Tuning a minibinder against a bacterial LUD domain-containing protein

The target is a bacterial LUD domain-containing protein: MKELKEWLKEKQVERTIKALQGNGFQVRYFPEKSQAREYILSQIPQHATVGIGGSLTLGEIGLFEGLRNLQINLINPSSKKLSREEAYNLRRQALTADIFLTGTNALTEDGHIYNIDASGNRVGAMFFGPQKVLVVAGTNKIVKDVTDARRRIKEIAAPMNARRLGYKTPCVELGQCVECKPPESMCNVTVIIEKKPRSTDLEIVLIGESLGL

The starting design is a 67-residue minibinder: NDDDDLSPAERQALDVEMRQLMREIYPLIGNNMAAQQPLFDIVDKKSRKSKRAKIAALKAMLAALQQ

The predicted pose of the binder on its target:
Amino acid sequence: MKELKEWLKEKQVERTIKALQGNGFQVRYFPEKSQAREYILSQIPQHATVGIGGSLTLGEIGLFEGLRNLQINLINPSSKKLSREEAYNLRRQALTADIFLTGTNALTEDGHIYNIDASGNRVGAMFFGPQKVLVVAGTNKIVKDVTDARRRIKEIAAPMNARRLGYKTPCVELGQCVECKPPESMCNVTVIIEKKPRSTDLEIVLIGESLGL
Amino acid sequence: NDDDDLSPAERQALDVEMRQLMREIYPLIGNNMAAQQPLFDIVDKKSRKSKRAKIAALKAMLAALQQ
Repeated sequence: MKELKEWLKEKQVERTIKALQGNGFQVRYFPEKSQAREYILSQIPQHATVGIGGSLTLGEIGLFEGLRNLQINLINPSSKKLSREEAYNLRRQALTADIFLTGTNALTEDGHIYNIDASGNRVGAMFFGPQKVLVVAGTNKIVKDVTDARRRIKEIAAPMNARRLGYKTPCVELGQCVECKPPESMCNVTVIIEKKPRSTDLEIVLIGESLGL
Repeated sequence: NDDDDLSPAERQALDVEMRQLMREIYPLIGNNMAAQQPLFDIVDKKSRKSKRAKIAALKAMLAALQQ
């Protein structure tokens, strides 16, 4: 059973990597999160300005512990105990980071990066602003296409994240998306990155584990 | 394992050195599993090898790749 599931995952990963590379993205695959963590840390120059996009994946691979040991200027708008104004200002500053570290809501087997965001700062930084972007994702983020990506996000990631963050959106109450409207909605900006943005060094760090939402 | 004798500062310095070597090695190898496996074997956190032994192996790997 375990070997059959690993075989199926390996084939899915292979297809997804080929499609992403065919769309101009750089991709590196790591079977384990500790390998990915060390790779990511190795890619950060001393004295770099490093921006953080909100993602449970970054915490789950132990990245923040490693970042504290580097000589860097860390911009983390999701850091605890920030006021609303402080978090907003950091989100804007992160758009000019040397390196932006983030997760993704979905990766499609035909090689697209798919995200839905409330404020748009995370998704905006993924395609313009920072010089280099590392998009970190577990294999649980791989879906067949953009239709499945939207379904995964609306039915799984968004309701769970809204509940985790303490929001009282209809999806939290019902445990499913009901396509709620402003001003209650948190699924406000959809971005599909189809091919490597011309001005951004975008790399996908894909990890052979289930990570984040 | 000699890592038990390391101070926090020494451990950090060795971690920095390992990451610098990895930064120099990664551009010289392919990004598929087979090409990356020798590097993974050296830096495996489940390995009983000390950080100093891993660094020596990384230096040897880098030297071979630069020939």

All structures and binding effects described here are computed predictions, with none measured by experiment.

The first mutant changes the binder's Lys45 to Tyr, in a loop, and the predicted effect is neutral. Lysine forms a salt bridge with target Glu38 but also sits near the positive charge of target Arg37. Tyrosine gives up both while still resting on target Ser34, so the lost attraction and lost repulsion may cancel. The parent sequence, meaning the best design so far, stays as it is.

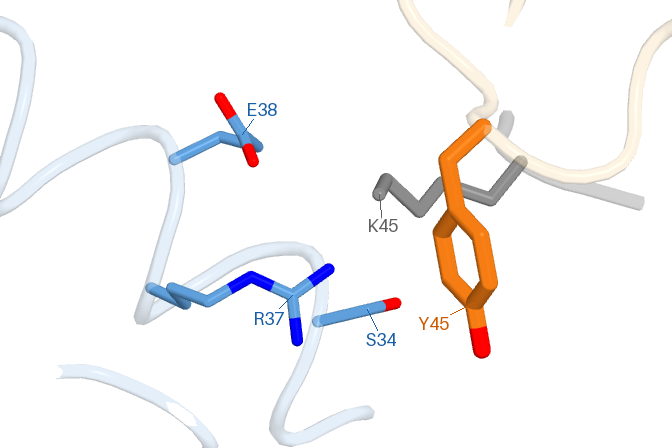
Lys45 to Tyr, with the old side chain gray, the new one orange, and target Ser34, Arg37 and Glu38 blue. In every panel, a dashed line is a polar contact in that particular model; some don't hold up in repeat predictions, and the text doesn't count them.

Changing Arg19 to Lys and Met22 to Asn, in the binder's first helix, has a strongly negative predicted effect. Arg19 pairs with target Glu38 and lies against target Leu41 and Ser42, while Met22 leans on the same glutamate. The mutant cannot be placed reliably. Lysine's shorter reach or asparagine's polarity could be responsible.

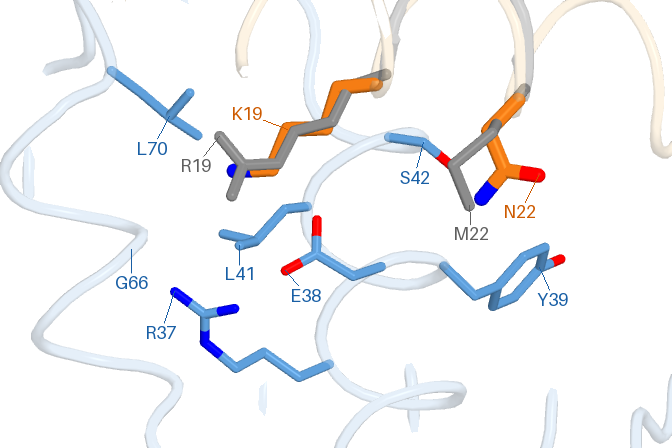
Arg19 to Lys and Met22 to Asn, overlaid on the parent's pose near target Glu38, Leu41 and Ser42.

Arg23 to Lys, in the same helix, is far inferior by the score. The arginine donates hydrogen bonds to the backbone of target Ser42 and Gln43, and with lysine no dependable binding mode emerges. Since the charge is preserved, what matters is probably arginine's branched tip, which can serve several acceptors at once.

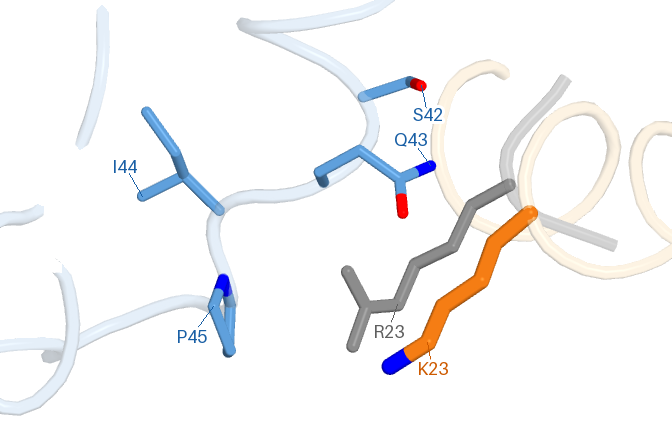
Arg23 to Lys beside target Ser42 and Gln43.

The predicted effect of Tyr26 to Asn, further along that helix, is also strongly negative. Tyr26 nestles against target Arg28, Phe30 and Tyr39, and its backbone hydrogen bonds to that arginine. The mutant's position is uncertain, but a small polar side chain seems unlikely to cover this largely aromatic patch.

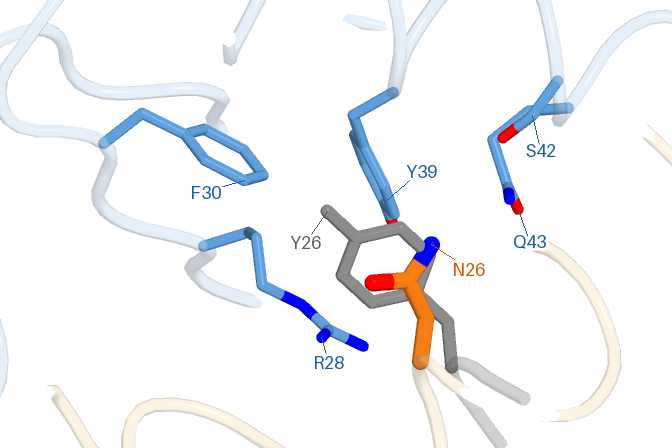
Tyr26 to Asn among target Arg28, Phe30 and Tyr39.

A mutant combining Arg19 to Glu with Met22 to Phe is far inferior by the score. Both original residues touch target Glu38, and the model finds no convincing fit for their replacements. Glutamate could repel the former salt bridge partner, and a rigid ring may fit poorly where flexible methionine lies, but the two effects cannot be separated.

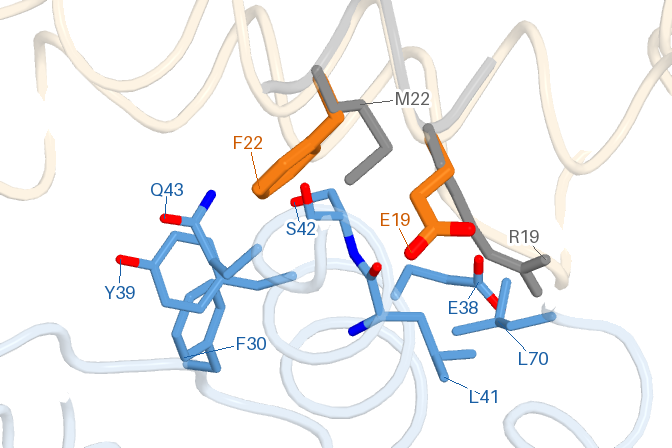
Arg19 to Glu and Met22 to Phe, overlaid on the parent's pose near target Glu38 and Ser42.

For Arg19 to Gln with Arg23 to His, the predicted effect is negative. These shorter, largely neutral residues replace the arginines that hold target Glu38 and the backbone around target Ser42, and the binding geometry becomes uncertain. The contacts do not explain why this costs less than lysine at position 23 alone.

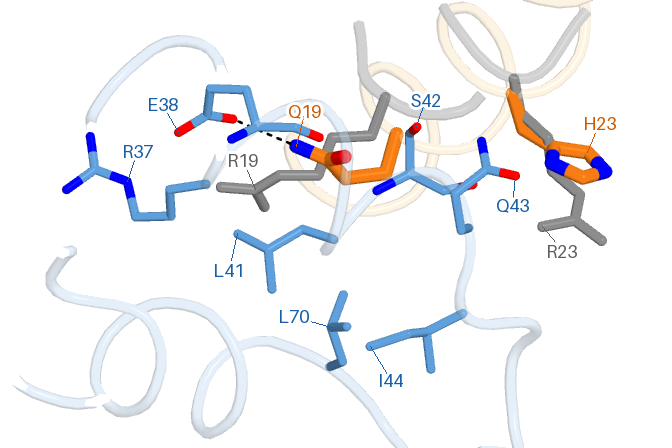
Arg19 to Gln and Arg23 to His facing target Glu38, Ser42 and Gln43.

Ala35 to Leu, in the second helix, together with Lys45 to Arg is superior by the score. Neither residue at position 35 touches the target consistently. Arg45 keeps the salt bridge to target Glu38 and now also lies against it, leaving target Ser34 but remaining near target Arg37. Elsewhere, binder Gln12 gains a hydrogen bond to target Gln71, and binder Asn31 one to the backbone of target Tyr29, while the losses include binder Arg19's salt bridge. Arginine's broader tip or a change within the helix may help, though neither substitution is tested alone. Both enter the parent sequence.

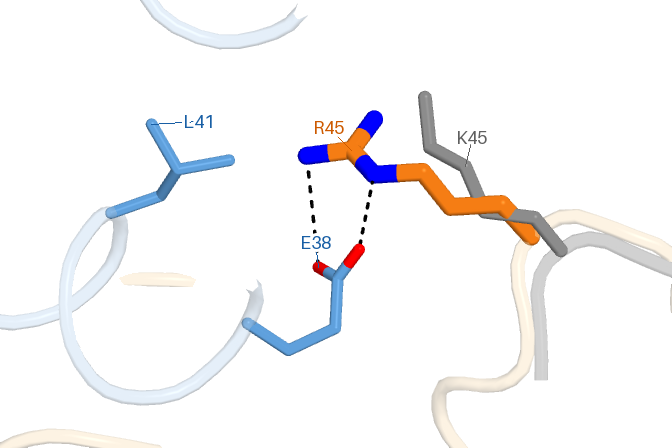
Lys45 to Arg near target Glu38 and Leu41, with the old binder overlaid on the new pose.

In the second helix, Phe40 to Tyr has a negative predicted effect. Either ring touches target Phe30 and Gln35, but binder Arg45 loses its packing against target Glu38. The added hydroxyl gains no hydrogen bond to the target here, so it may be a polar burden with nothing in return.

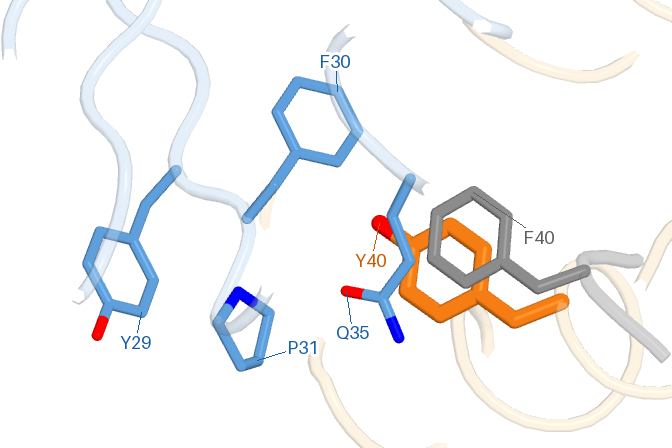
Phe40 to Tyr beside target Phe30 and Gln35.

Shortening Gln36 to Asn, in the same helix, has a positive predicted effect. Glutamine by now only grazes target Arg28, Tyr29 and Phe30, and asparagine brushes the latter two. The gains appear nearby: binder Met33 meets target Tyr29, binder Gln37 hydrogen bonds to target Gln35, and binder Phe40 trades target Phe30 for target Ser34. The shorter side chain may let the helix settle differently. Asn36 is carried forward.

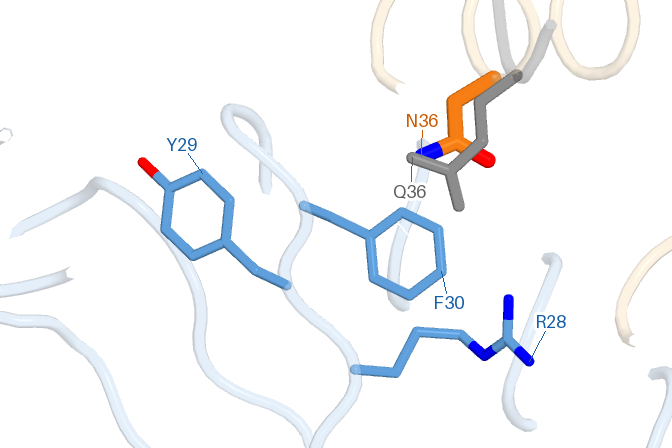
Gln36 to Asn near target Arg28, Tyr29 and Phe30.

With Val16 to Leu in the first helix and Gly30 to Trp in the following loop, the mutant is far inferior by the score. Val16 touches target Gln46, and the backbone of Gly30 hydrogen bonds to target Arg28. No reliable complex is predicted. Glycine permits turns that other residues resist, so tryptophan may distort the loop, although leucine could contribute too.

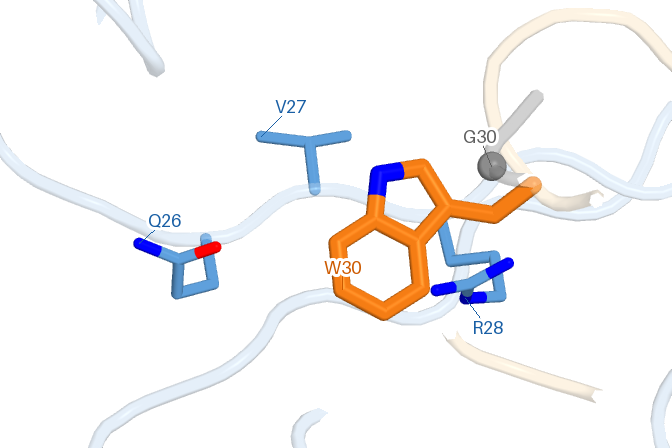
Gly30 to Trp, overlaid on the parent's pose near target Gln26, Val27 and Arg28.

Arg45 to Ile produces a large negative predicted effect. Isoleucine only skims target Arg37 and Glu38, losing arginine's salt bridge and packing, and binder Met33, Gln37 and Phe40 each lose a contact. Tyrosine is tolerated here in the starting design, so charge alone is an incomplete explanation. A short, branched side chain may fit badly, or this parent may depend more on the bridge.

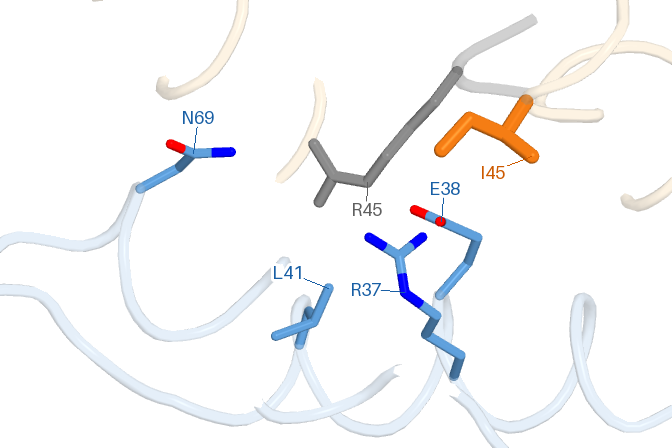
Arg45 to Ile beside target Arg37 and Glu38.

By the score, Phe40 to Leu is far inferior. Phenylalanine spans target Ser34, Gln35 and Glu38, whereas leucine reaches only the glutamine. Binder Val43 and Arg45 also stop packing against target Glu38. The ring's broad face seems to matter more than hydrophobicity alone.

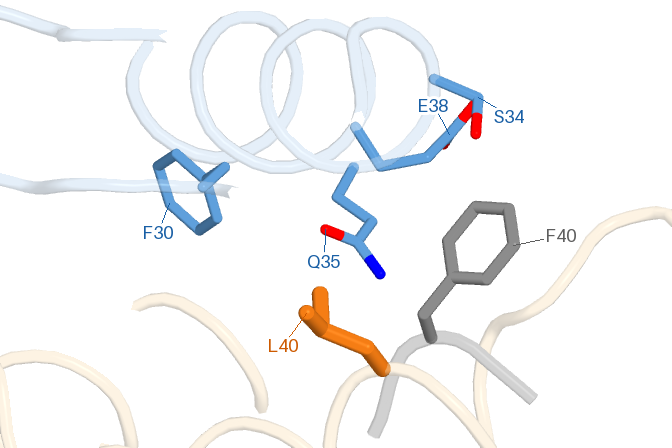
Phe40 to Leu against target Ser34, Gln35 and Glu38.

The predicted effect of Pro38 to Ala, within the second helix, is positive. Neither residue makes lasting contact with the target, so the interface offers no explanation. Proline lacks the backbone hydrogen bond donor that a helix uses, and alanine may steady the segment carrying binder Gln37 and Phe40. Ala38 joins the parent sequence.

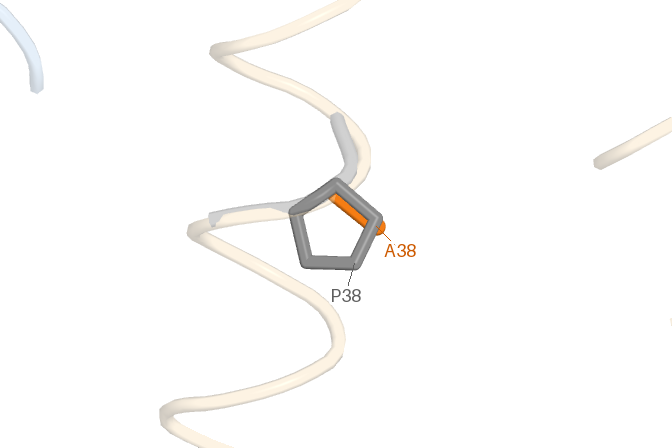
Pro38 to Ala, with no target residue close enough to be drawn.

Next door, Gln37 to Tyr is far inferior by the score. Glutamine hydrogen bonds to target Gln35, while tyrosine instead rests against that residue and target Pro31. Extra packing apparently does not make up for a well-placed polar bond.

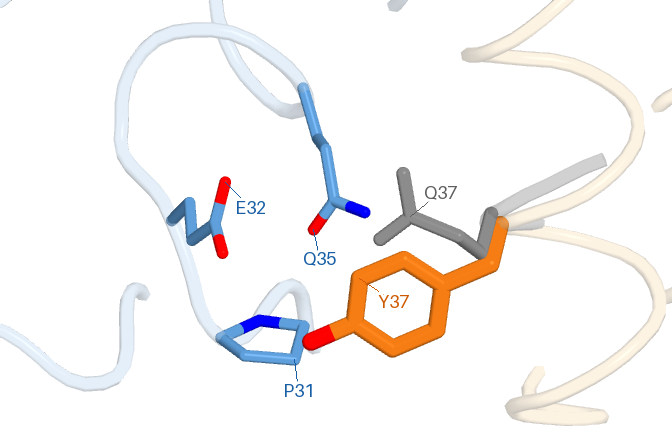
Gln37 to Tyr near target Pro31 and Gln35.

Pairing Tyr26 to Met with Met33 to Val, in the second helix, gives a strongly negative predicted effect. Met26 retains most of tyrosine's contacts but loses the hydrogen bond to the backbone of target Tyr39. Val33 gives up methionine's contact with target Pro31, and binder Gln37 loses its bond to target Gln35. The missing hydroxyl, the shorter reach at position 33, or both could account for the decline.

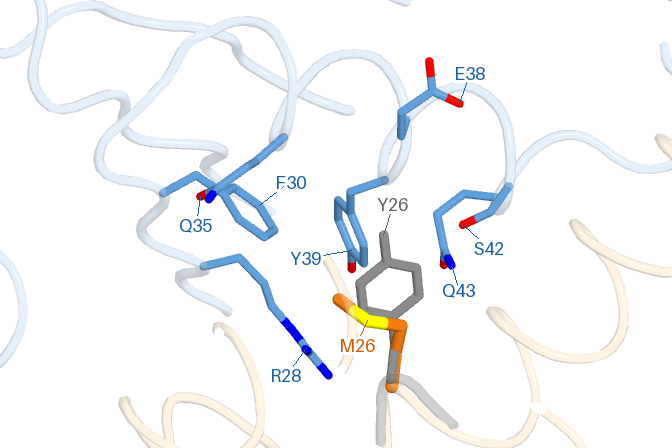
Tyr26 to Met among target Arg28, Phe30 and Tyr39.

Gln12 to Arg, in the first helix, combined with Phe40 to Tyr leaves the score essentially unchanged. Arg12 still touches target Gln71 but loses glutamine's hydrogen bond to it. Tyr40 keeps the ring's contacts and this time adds a hydrogen bond to target Ser34. The gain may offset the loss, and neither substitution is kept.

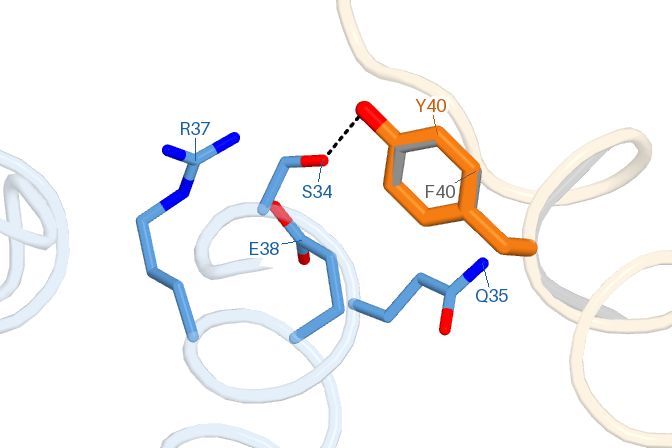
Phe40 to Tyr beside target Ser34, Gln35 and Glu38.

Val16 to Leu with Tyr26 to Lys is far inferior by the score. Valine has only a glancing contact with target Gln46 in this parent, whereas tyrosine supplies both packing and hydrogen bonds. The mutant has no trustworthy placement. Losing the ring and putting a positive charge near target Arg28 is a plausible cause, but leucine's share is unknown.

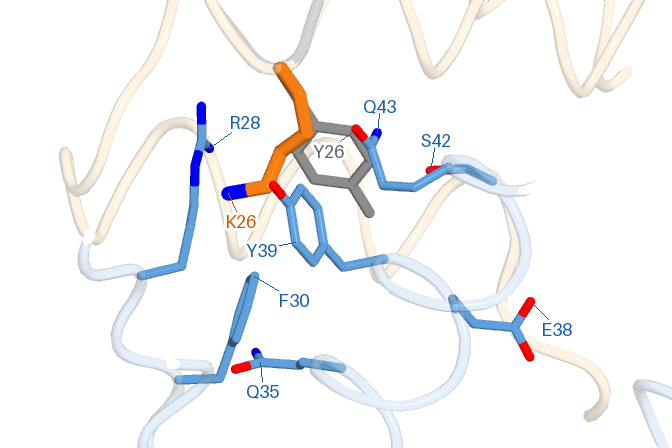
Tyr26 to Lys, overlaid on the parent's pose near target Arg28, Phe30 and Tyr39.

The best design overall carries Ala35 to Leu, Gln36 to Asn, Pro38 to Ala and Lys45 to Arg. It is far superior to the start by the score, and its interface is predicted with confidence.

Its sequence is: NDDDDLSPAERQALDVEMRQLMREIYPLIGNNMALNQALFDIVDRKSRKSKRAKIAALKAMLAALQQ

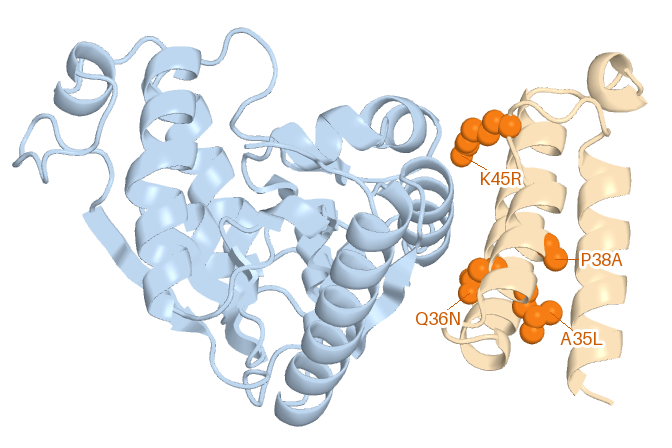
The final complex, with the target pale blue, the binder pale orange and the side chains that differ from the start as orange spheres.

Against this target, the predictions favor a first helix anchored by Arg23, whose tip bonds to the backbone of target Ser42, and Tyr26, which covers target Arg28, Phe30 and Tyr39 and bonds to the last one's backbone. They also favor keeping binder Arg19 and Met22 against the target's helix, Gly30 in the loop and Met33 on target Pro31, though that evidence comes from paired substitutions. Binder Gln12 and Asn31 add hydrogen bonds.

Further along the binder, the predictions favor a compact Asn36, Gln37 to bond with target Gln35, helix-friendly alanine at position 38, an aromatic ring at 40, and a long, positive side chain at 45 to meet target Glu38. They argue against lysine at 23, giving up the ring at 26 or 40, tyrosine at 37, proline at 38 and isoleucine at 45.